# An antibody Fv against a molybdopterin synthase sulfur carrier

The target is the sulfur carrier subunit of molybdopterin synthase from Planctomycetaceae, a small protein that supplies sulfur for making the molybdenum cofactor.

Target sequence: MKVHLTLFAAAQELAGAKTIELDFEQEQINLHELRSALTEKFPAMSALAPHLLFAAGTDYLPPESIITDGDQLVCFPPVSGG

Starting antibody: VH: EVKLHQSGAELVNPGASVKISCKAPGYSLLLAVTEWVKQRPGHGLEWIGEILQIDGFTNYNEKFKDKATFTADTSSNTAYMQLSSLTSDDSAVYYCAKNDYGYWGQGTTVTVSS VL: DIELTQSPSSMYASLGERVTITCKASQDVRNILNWFQQKPGKSPKTLIYHATNLKDGVPSRFSGSGSGQDYSLIISSLEFEDMGIYYCLQHYKVPDTFGGGTKLELK

In silico complex, binder last:
Amino acid sequence: MKVHLTLFAAAQELAGAKTIELDFEQEQINLHELRSALTEKFPAMSALAPHLLFAAGTDYLPPESIITDGDQLVCFPPVSGG
Amino acid sequence: EVKLHQSGAELVNPGASVKISCKAPGYSLLLAVTEWVKQRPGHGLEWIGEILQIDGFTNYNEKFKDKATFTADTSSNTAYMQLSSLTSDDSAVYYCAKNDYGYWGQGTTVTVSS
Amino acid sequence: DIELTQSPSSMYASLGERVTITCKASQDVRNILNWFQQKPGKSPKTLIYHATNLKDGVPSRFSGSGSGQDYSLIISSLEFEDMGIYYCLQHYKVPDTFGGGTKLELK
């Protein structure tokens, strides 16, 4: 399955791209698997990845969230004062 | 279906400023990136920049960094683009889009008088 | 900046014909390429997102293909309502960029 992330701030800088596509053999994944895939693809994100926030439409994604094929997500670091 | 609503057409004098709004219904797409795009007849489409309105992160096209300023009001789910120091080259239709360009606004026509 | 080159710039086609419009990127855009349609005086309408994904509510006669630098929009059987201008756009890297458009007219 495929997941698309729009990246901001340090996440964008470390990936070198605004939007990325991640491929998974599973038909669904959880947020932990998503963070692991980011670190694997972009080793420079190792320190940042545990702190990244993920959102879809109207909702921040809690740790137990299930992500399926074609989901379009926003990924960004926590902000102070936000 | 989600539709983005932009503020109405503007007729303005050279040197003035204009502020265009882009509102998503209710709280839909609140966490989505808002893109801003310029279209002039015969000139195609140009990306102005974007804002993640919940956090205020922005990216500007270098061409527009001294022309456009993005802000947002998360309580009203509204993004704004201010265009400053208007000239005839700024006469265009301006669009907002959200969610990887999956949803577009109806466009706002800005006409800068001579 | 990533340049997108569309071909053809304009074309005529008959009802029921298969139409193919191409978009070539100056570098790999990793399938982060959308296709949208714009009719005169109207806002854009997204047809295909991320190279191959049909947007909900778009007729199944539309499809997208390609990868890397080479992408295509395909209309399997042209309908009268398909007349308009078609654009590709990439949002893989900032700044986002658009193709020059392809005007599709009835023959």
């Amino acid at each position: 399955m495929k997941v698309h992330l729009t990246l901001f701030a340090a996440a964008q800088e470390l990936a070198g791209a605004k939007t990325i596509e991640l491929d998974f053999e599973q038909e669904q994944i959880n947020l932990h698997e998503l963070r692991s895939a980011l670190t694997e693809k972009f080793p420079a994100m190792s320190a940042l990845a545990p702190h990244l926030l993920f959102a879809a439409g109207t909702d921040y994604l809690p740790p137990e969230s299930i992500i399926t094929d074609g989901d379009q997500l926003v990924c960004f670091p926590p902000v102070s004062g936000g | 279906e989600v539709k983005l609503h932009q503020s109405g057409a503007e007729l303005v004098n050279p040197g003035a400023s204009v502020k265009i709004s882009c509102k998503a219904p209710g709280y839909s797409l609140l966490l989505a990136v808002t893109e801003w795009v310029k279209q002039r007849p015969g000139h195609g489409l140009e990306w102005i920049g974007e804002i993640l309105q919940i956090d205020g992160f922005t990216n500007y096209n270098e061409k527009f960094k001294d022309k456009a300023t993005f802000t947002a009001d998360t309580s009203s789910n509204t993004a704004y683009m201010q265009l400053s120091s208007l000239t005839s080259d700024d006469s265009a239709v301006y669009y907002c889009a959200k969610n990887d360009y999956g949803y577009w606004g109806q466009g706002t026509t800005v006409t800068v008088s001579s | 900046d990533i340049e997108l080159t569309q071909s053809p710039s304009s074309m005529y086609a008959s009802l029921g014909e298969r139409v193919t419009i191409t978009c070539k990127a100056s570098q790999d855009v990793r399938n982060i390429l959308n296709w949208f349609q714009q009719k005169p005086g109207k806002s854009p309408k997204t047809l295909i997102y991320h190279a191959t994904n049909l947007k909900d509510g778009v007729p199944s006669r539309f499809s997208g293909s390609g990868s890397g630098q080479d992408y295509s929009l395909i209309i399997s059987s042209l309908e009268f309502e398909d007349m308009g201008i078609y654009y590709c756009l990439q949002h893989y890297k900032v700044p986002d960029t658009f193709g020059g458009g392809t005007k599709l007219e009835l023959k």

The site is mostly strands and loops. At the start, the heavy chain covers target Phe8, Val74, Phe76 and the loop around Gly57, the light chain runs alongside Thr19, and both reach Lys18.

Antibody residues are marked heavy or light and numbered sequentially along each chain; unmarked residues belong to the target. All structures and effects on binding here come from computation, not experiment. Each candidate is made from, and compared with, the best design so far, called the reference.

## Around Phe8 and Lys18

Q: What happens on swapping heavy leucine 52 to asparagine, light lysine 93 to leucine and light aspartate 96 to glycine?

A: Predicted affinity decreases. Heavy Leu52 packs against Phe8, Val74 and Phe76, and light Asp96 forms a salt bridge with Lys18. With both anchors gone, the antibody docks differently: heavy Asn52 hydrogen-bonds to the Pro50 backbone, and light Leu93 grazes Ala44 and Ala47.

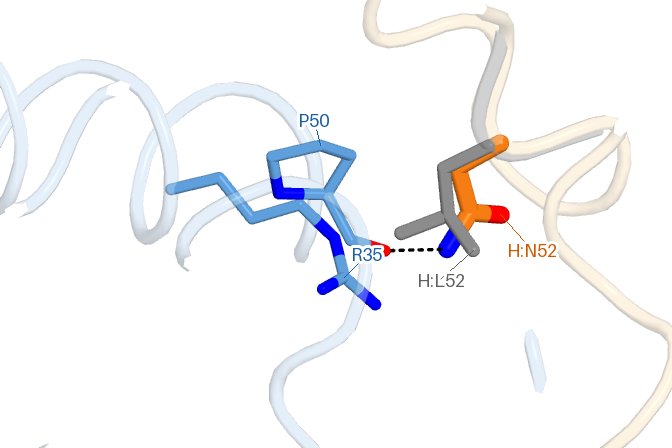
Heavy leucine 52 to asparagine near Arg35 and Pro50, with the old binder overlaid on the new pose (old side chain gray, new orange, target blue). Each close-up shows one of several predicted models, with close polar atoms joined by dashes; the text counts only contacts that most of the models share.

Q: What about heavy leucine 30 to phenylalanine, valine 33 to lysine and glutamate 35 to proline?

A: The modelled interaction gets weaker. Heavy Phe30, like the leucine, only skims the target. Heavy Lys33 keeps the valine's contact with Phe8 but brings a positive charge near Lys18, while heavy Pro35 gives up a salt bridge to that same lysine. Trading attraction for repulsion is a likely cause.

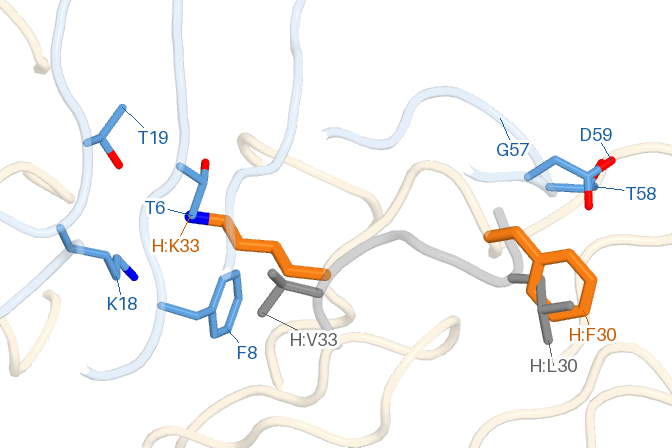
Heavy valine 33 to lysine and leucine 30 to phenylalanine, with Phe8, Lys18, Gly57 and Thr58.

## Along the Thr19 strand

Q: How does light tyrosine 92 to histidine fare?

A: It is predicted to bind more tightly and becomes the reference. Light His92 drops the tyrosine's packing on Ala17, keeps the main-chain hydrogen bonds with Lys18 and Thr19, and adds a side-chain bond to the Thr19 backbone. Light Asn31 also bonds to Glu21, and light Ile32 reaches Ile20. The smaller polar ring seems to fit this strand better.

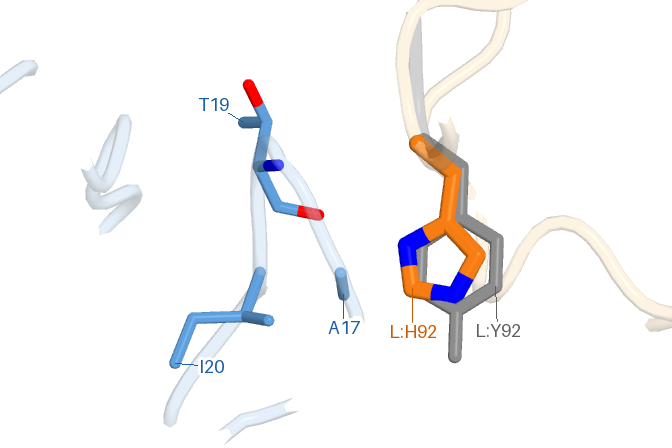
Light tyrosine 92 to histidine beside Ala17, Thr19 and Ile20.

Q: What comes of heavy leucine 30 to isoleucine, heavy aspartate 100 to serine and light isoleucine 32 to valine?

A: Predicted affinity decreases sharply. Heavy Ile30 gains packing on Thr58, but heavy Ser100 bonds only to Thr6, where aspartate also holds Gln72. Light Val32 keeps Thr19 and loses Ile20. Both shortened side chains may contribute.

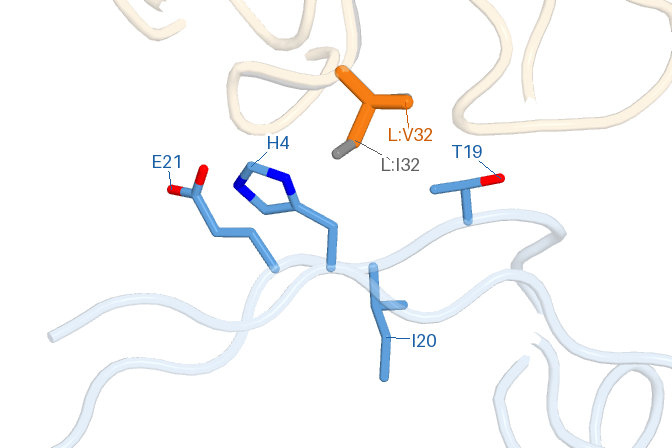
Light isoleucine 32 to valine amid His4, Thr19, Ile20 and Glu21.

Q: And light histidine 92 to leucine?

A: The predicted effect is negative. Light Leu92 packs on Ala17 and keeps the main-chain bond with Lys18, but loses both bonds to Thr19. The neighboring contacts with Ile20 and Glu21 go too. Since tyrosine and leucine both touch Ala17 and both trail histidine, hydrogen bonding appears to matter more here than that packing.

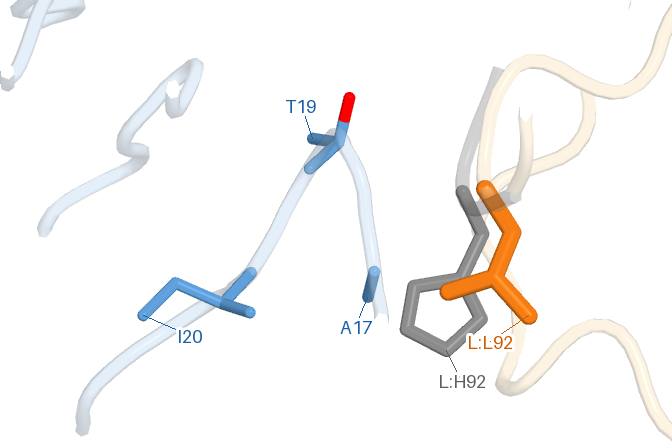
Light histidine 92 to leucine beside Ala17, Thr19 and Ile20.

## The hydrophobic patch and its charged neighbor

Q: What does heavy leucine 52 to proline do?

A: This swap is computed to be unfavorable. Proline retains Phe8 but lets go of Val74 and Phe76, probably for lack of reach. New contacts form elsewhere, while hydrogen bonds to Thr6 and Glu21 disappear.

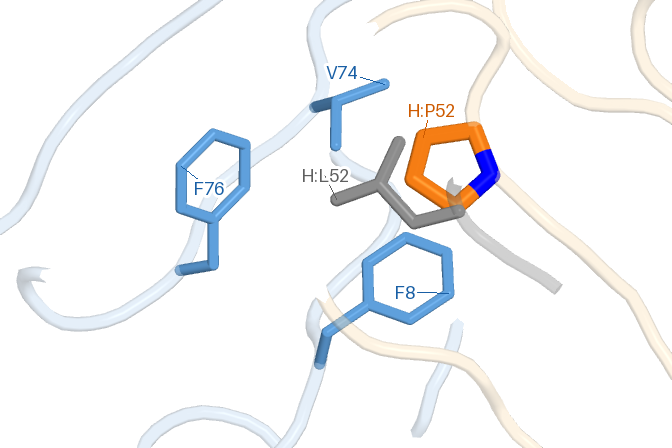
Heavy leucine 52 to proline, with Phe8, Val74 and Phe76.

Q: How about heavy leucine 52 to methionine, light lysine 93 to tyrosine and light aspartate 96 to tryptophan?

A: The predicted effect is strongly negative. No reliable docking emerges, so the new contacts cannot be read. Methionine is still hydrophobic, but tryptophan puts bulk where an acid pairs with Lys18, which is one plausible cause.

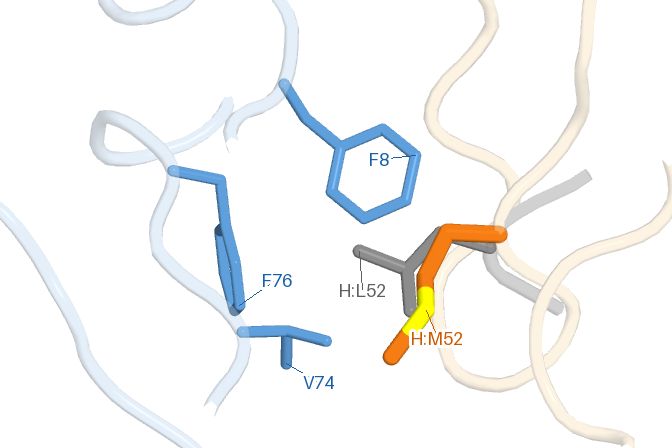
Heavy leucine 52 to methionine, shown with Phe8, Val74 and Phe76.

Q: What follows from heavy phenylalanine 57 to tyrosine, light isoleucine 32 to leucine and light aspartate 96 to glutamate?

A: The modelled interaction gets much weaker. Each swap preserves its local contacts, and heavy Tyr57 even adds Val79 and a bond to the Pro77 backbone. Elsewhere, however, heavy Glu35 loses Lys18, and heavy Asp100 loses Thr6 and Gln72. Even conservative changes may shift the fit enough to break distant polar contacts.

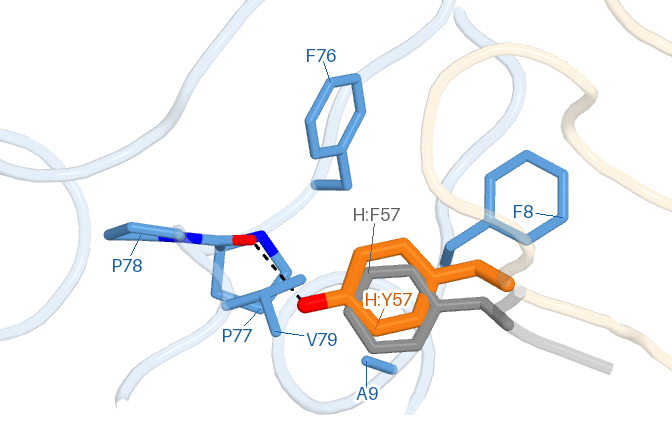
Heavy phenylalanine 57 to tyrosine among Phe8, Ala9, Phe76, Pro77 and Val79.

Q: What of heavy tyrosine 27 to tryptophan, heavy leucine 29 to methionine and light aspartate 96 to asparagine?

A: This candidate is predicted to bind far more weakly. The heavy positions have little target contact before or after. Light Asn96 turns the Lys18 salt bridge into a neutral hydrogen bond, and heavy Glu35 and heavy Asp100 again lose their partners. The damage probably lies in this polar network.

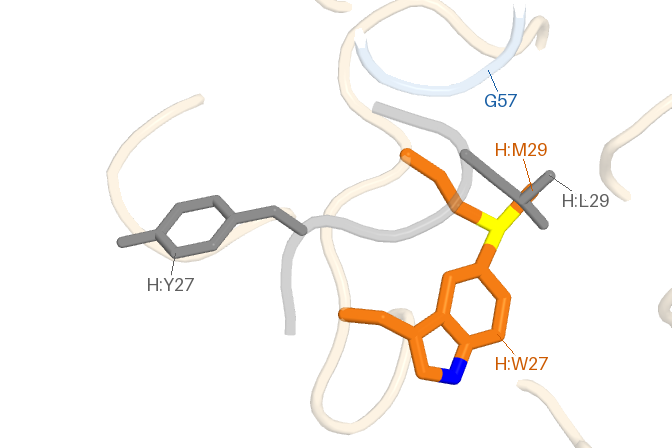
Heavy leucine 29 to methionine and tyrosine 27 to tryptophan, with Gly57.

## The Gly57 loop and light CDR1

Q: How do heavy leucine 31 to phenylalanine, heavy isoleucine 54 to valine and light arginine 30 to glutamate work out?

A: Predicted affinity increases, and this becomes the reference. Heavy Phe31 merely brushes Gly57, giving up leucine's backbone bond there and its packing on Ala55, Thr58, Asp59 and Tyr60. In exchange, heavy Val54 settles against Tyr60 and Phe76, where isoleucine only grazes Tyr60. Light Glu30 forms a salt bridge with Lys41, replacing arginine's faint contact with Glu21. The credit cannot be assigned to any one swap.

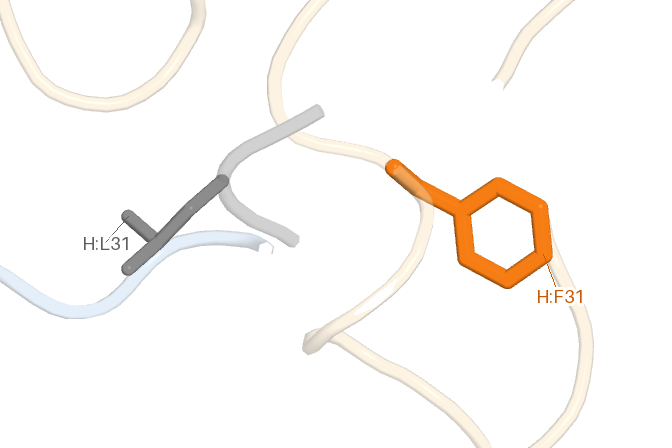
Heavy leucine 31 to phenylalanine, with the old binder overlaid on the new pose and no target residue near enough to draw.

Q: What results from heavy leucine 29 to tyrosine, light glutamate 30 to arginine and light histidine 91 to threonine?

A: The combination is computed to be unfavorable. Heavy Tyr29 preserves a backbone bond with Gly57. Light Arg30 replaces the Lys41 salt bridge with a like charge, and light Thr91 still bonds to Thr19 through backbone atoms but lacks histidine's packing and side-chain bond. Either light swap could be responsible.

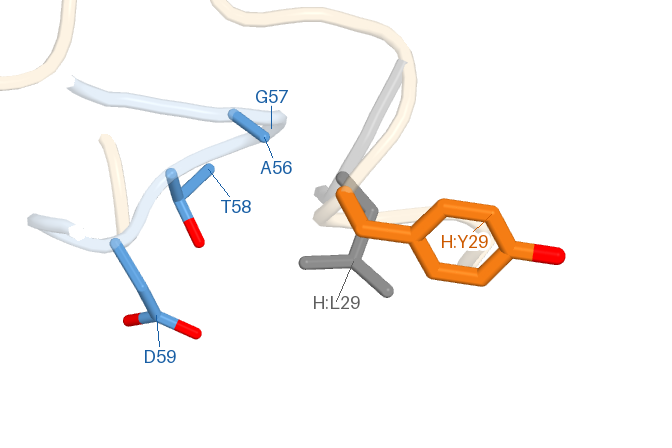
Heavy leucine 29 to tyrosine beside Ala56, Gly57, Thr58 and Asp59.

## Around Gln72, Gln12 and His4

Q: What is the effect of heavy glycine 102 to leucine?

A: Predicted affinity is about the same, so the reference stays. Glycine has no steady contact, and leucine only skims Gln72. Heavy Asn99 loses its bond to Gln72 and heavy Val54 leaves Phe76, apparently at little cost.

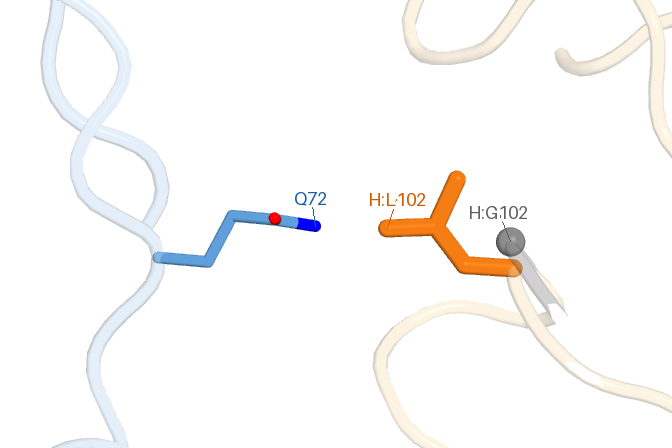
Heavy glycine 102 to leucine near Gln72.

Q: What happens with heavy alanine 32 to tryptophan, heavy glutamate 50 to tryptophan and light histidine 50 to tyrosine?

A: The modelled interaction gets weaker. Heavy Trp32 loses alanine's contact with Gly57. Heavy Trp50 packs on Thr6, Phe8 and Lys18 but cannot keep the salt bridge, and light Tyr50 packs on His4 and Gln72 without histidine's hydrogen bond. Heavy CDR2 also loosens its hold on Phe76. Added aromatic surface seems a poor substitute for the polar pairings.

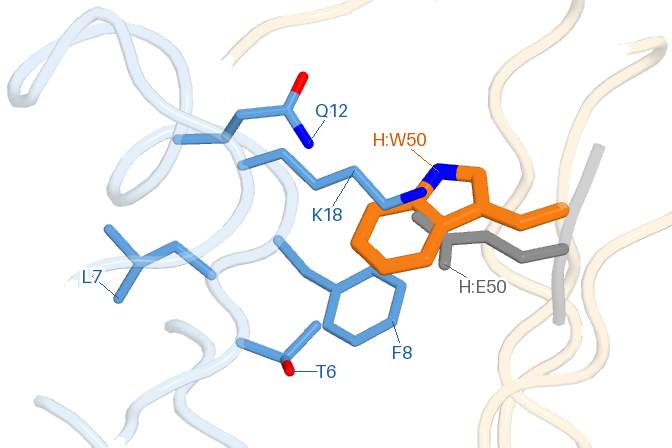
Heavy glutamate 50 to tryptophan, with Thr6, Phe8, Gln12 and Lys18.

Q: And heavy alanine 32 to serine?

A: The predicted effect is neutral, and the swap is not kept. Serine touches Gly57 more lightly than alanine, and heavy Val54 slips off Phe76. Either small side chain seems acceptable.

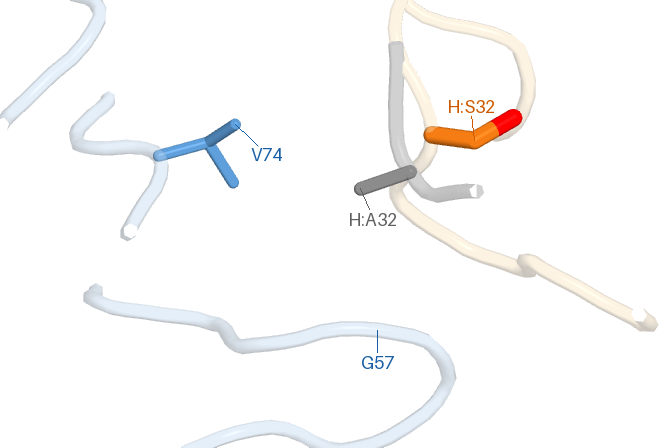
Heavy alanine 32 to serine, with Gly57 and Val74.

Q: How does heavy asparagine 59 to aspartate compare?

A: The modelled interaction hardly changes, leaving the reference in place. Asparagine grazes Phe8 and Gln12, and aspartate only Gln12. The new charge finds no partner, which may explain why it adds nothing.

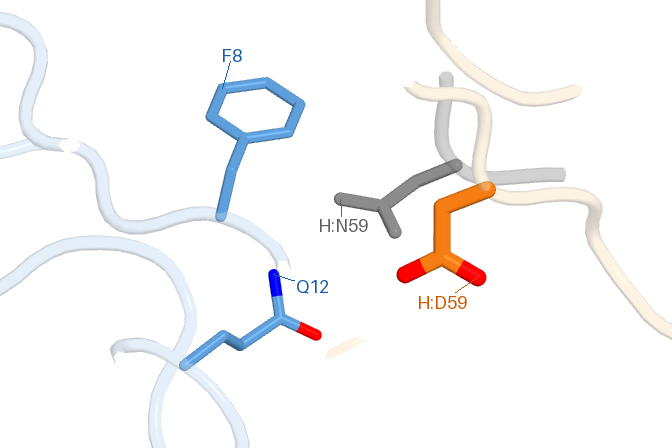
Heavy asparagine 59 to aspartate near Phe8 and Gln12.

Q: What about light lysine 93 to leucine on its own?

A: Predicted affinity holds level, and the reference stands. Leucine packs on Ala17, where lysine only brushes Gly16, Ala17 and Lys18. This tolerance suggests that the first candidate suffers from its other swaps, although the reference differs there.

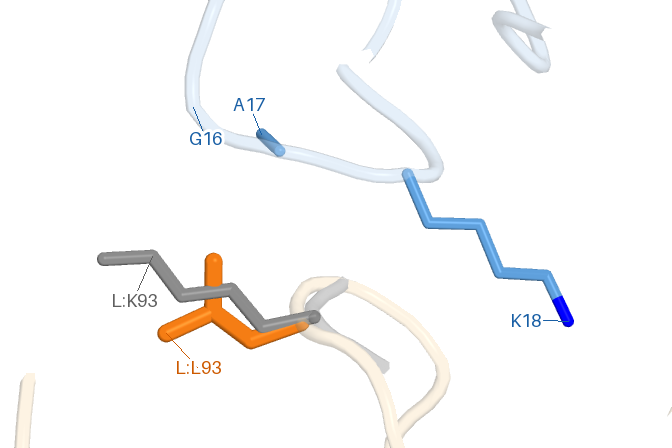
Light lysine 93 to leucine beside Gly16, Ala17 and Lys18.

Q: What does light histidine 50 to serine do?

A: It is predicted to bind more weakly. Serine keeps a hydrogen bond to His4 but loses the ring's packing, and the bonds from heavy Asp100 to Gln72 and from light Asn31 to Glu21 break. Histidine may suit this spot because it both packs and bonds, whereas serine and tyrosine each do only one.

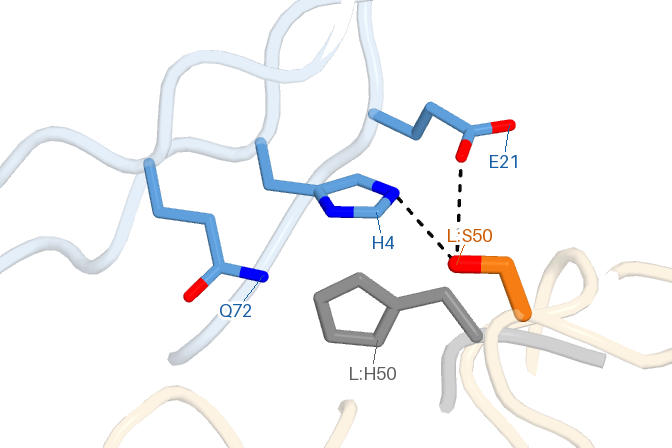
Light histidine 50 to serine among His4, Glu21 and Gln72.

## What this target wants

The best design carries light His92, heavy Phe31, heavy Val54 and light Glu30. It is predicted to bind more tightly than the start, with a confidently modelled interface.

Its sequence: VH: EVKLHQSGAELVNPGASVKISCKAPGYSLLFAVTEWVKQRPGHGLEWIGEILQVDGFTNYNEKFKDKATFTADTSSNTAYMQLSSLTSDDSAVYYCAKNDYGYWGQGTTVTVSS VL: DIELTQSPSSMYASLGERVTITCKASQDVENILNWFQQKPGKSPKTLIYHATNLKDGVPSRFSGSGSGQDYSLIISSLEFEDMGIYYCLQHHKVPDTFGGGTKLELK

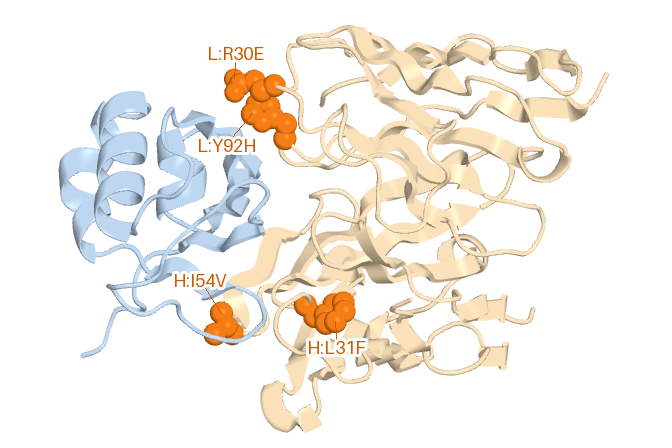
The final complex, with the target pale blue, the binder pale orange and side chains that differ from the start as orange spheres.

The predictions favor hydrophobic cover over Phe8, Val74 and Phe76, supplied by heavy Val33, Leu52 and Phe57, with leucine preferred to proline at heavy 52. They also favor acids facing the target's lysines: heavy Glu35, heavy Glu50 and light Asp96 around Lys18, light Glu30 at Lys41. Heavy Asp100 bridges Thr6 and Gln72. Support for these acids comes from combined swaps, so their individual worth is uncertain.

Single swaps support histidine at light 92, bonding to the Thr19 backbone, and at light 50, against His4. Light His91 and light Ile32 complete the hold on the Thr19 strand. Heavy 32, 59 and 102 and light 93 tolerate the single swaps tried.

The predictions argue against positive charge near Lys18 or Lys41, against trading polar pairings for bulk, and against shortening side chains that reach several partners. Light Asp96 deserves particular care, since every candidate that changes it, even to glutamate, is predicted to bind more weakly, though always alongside other swaps.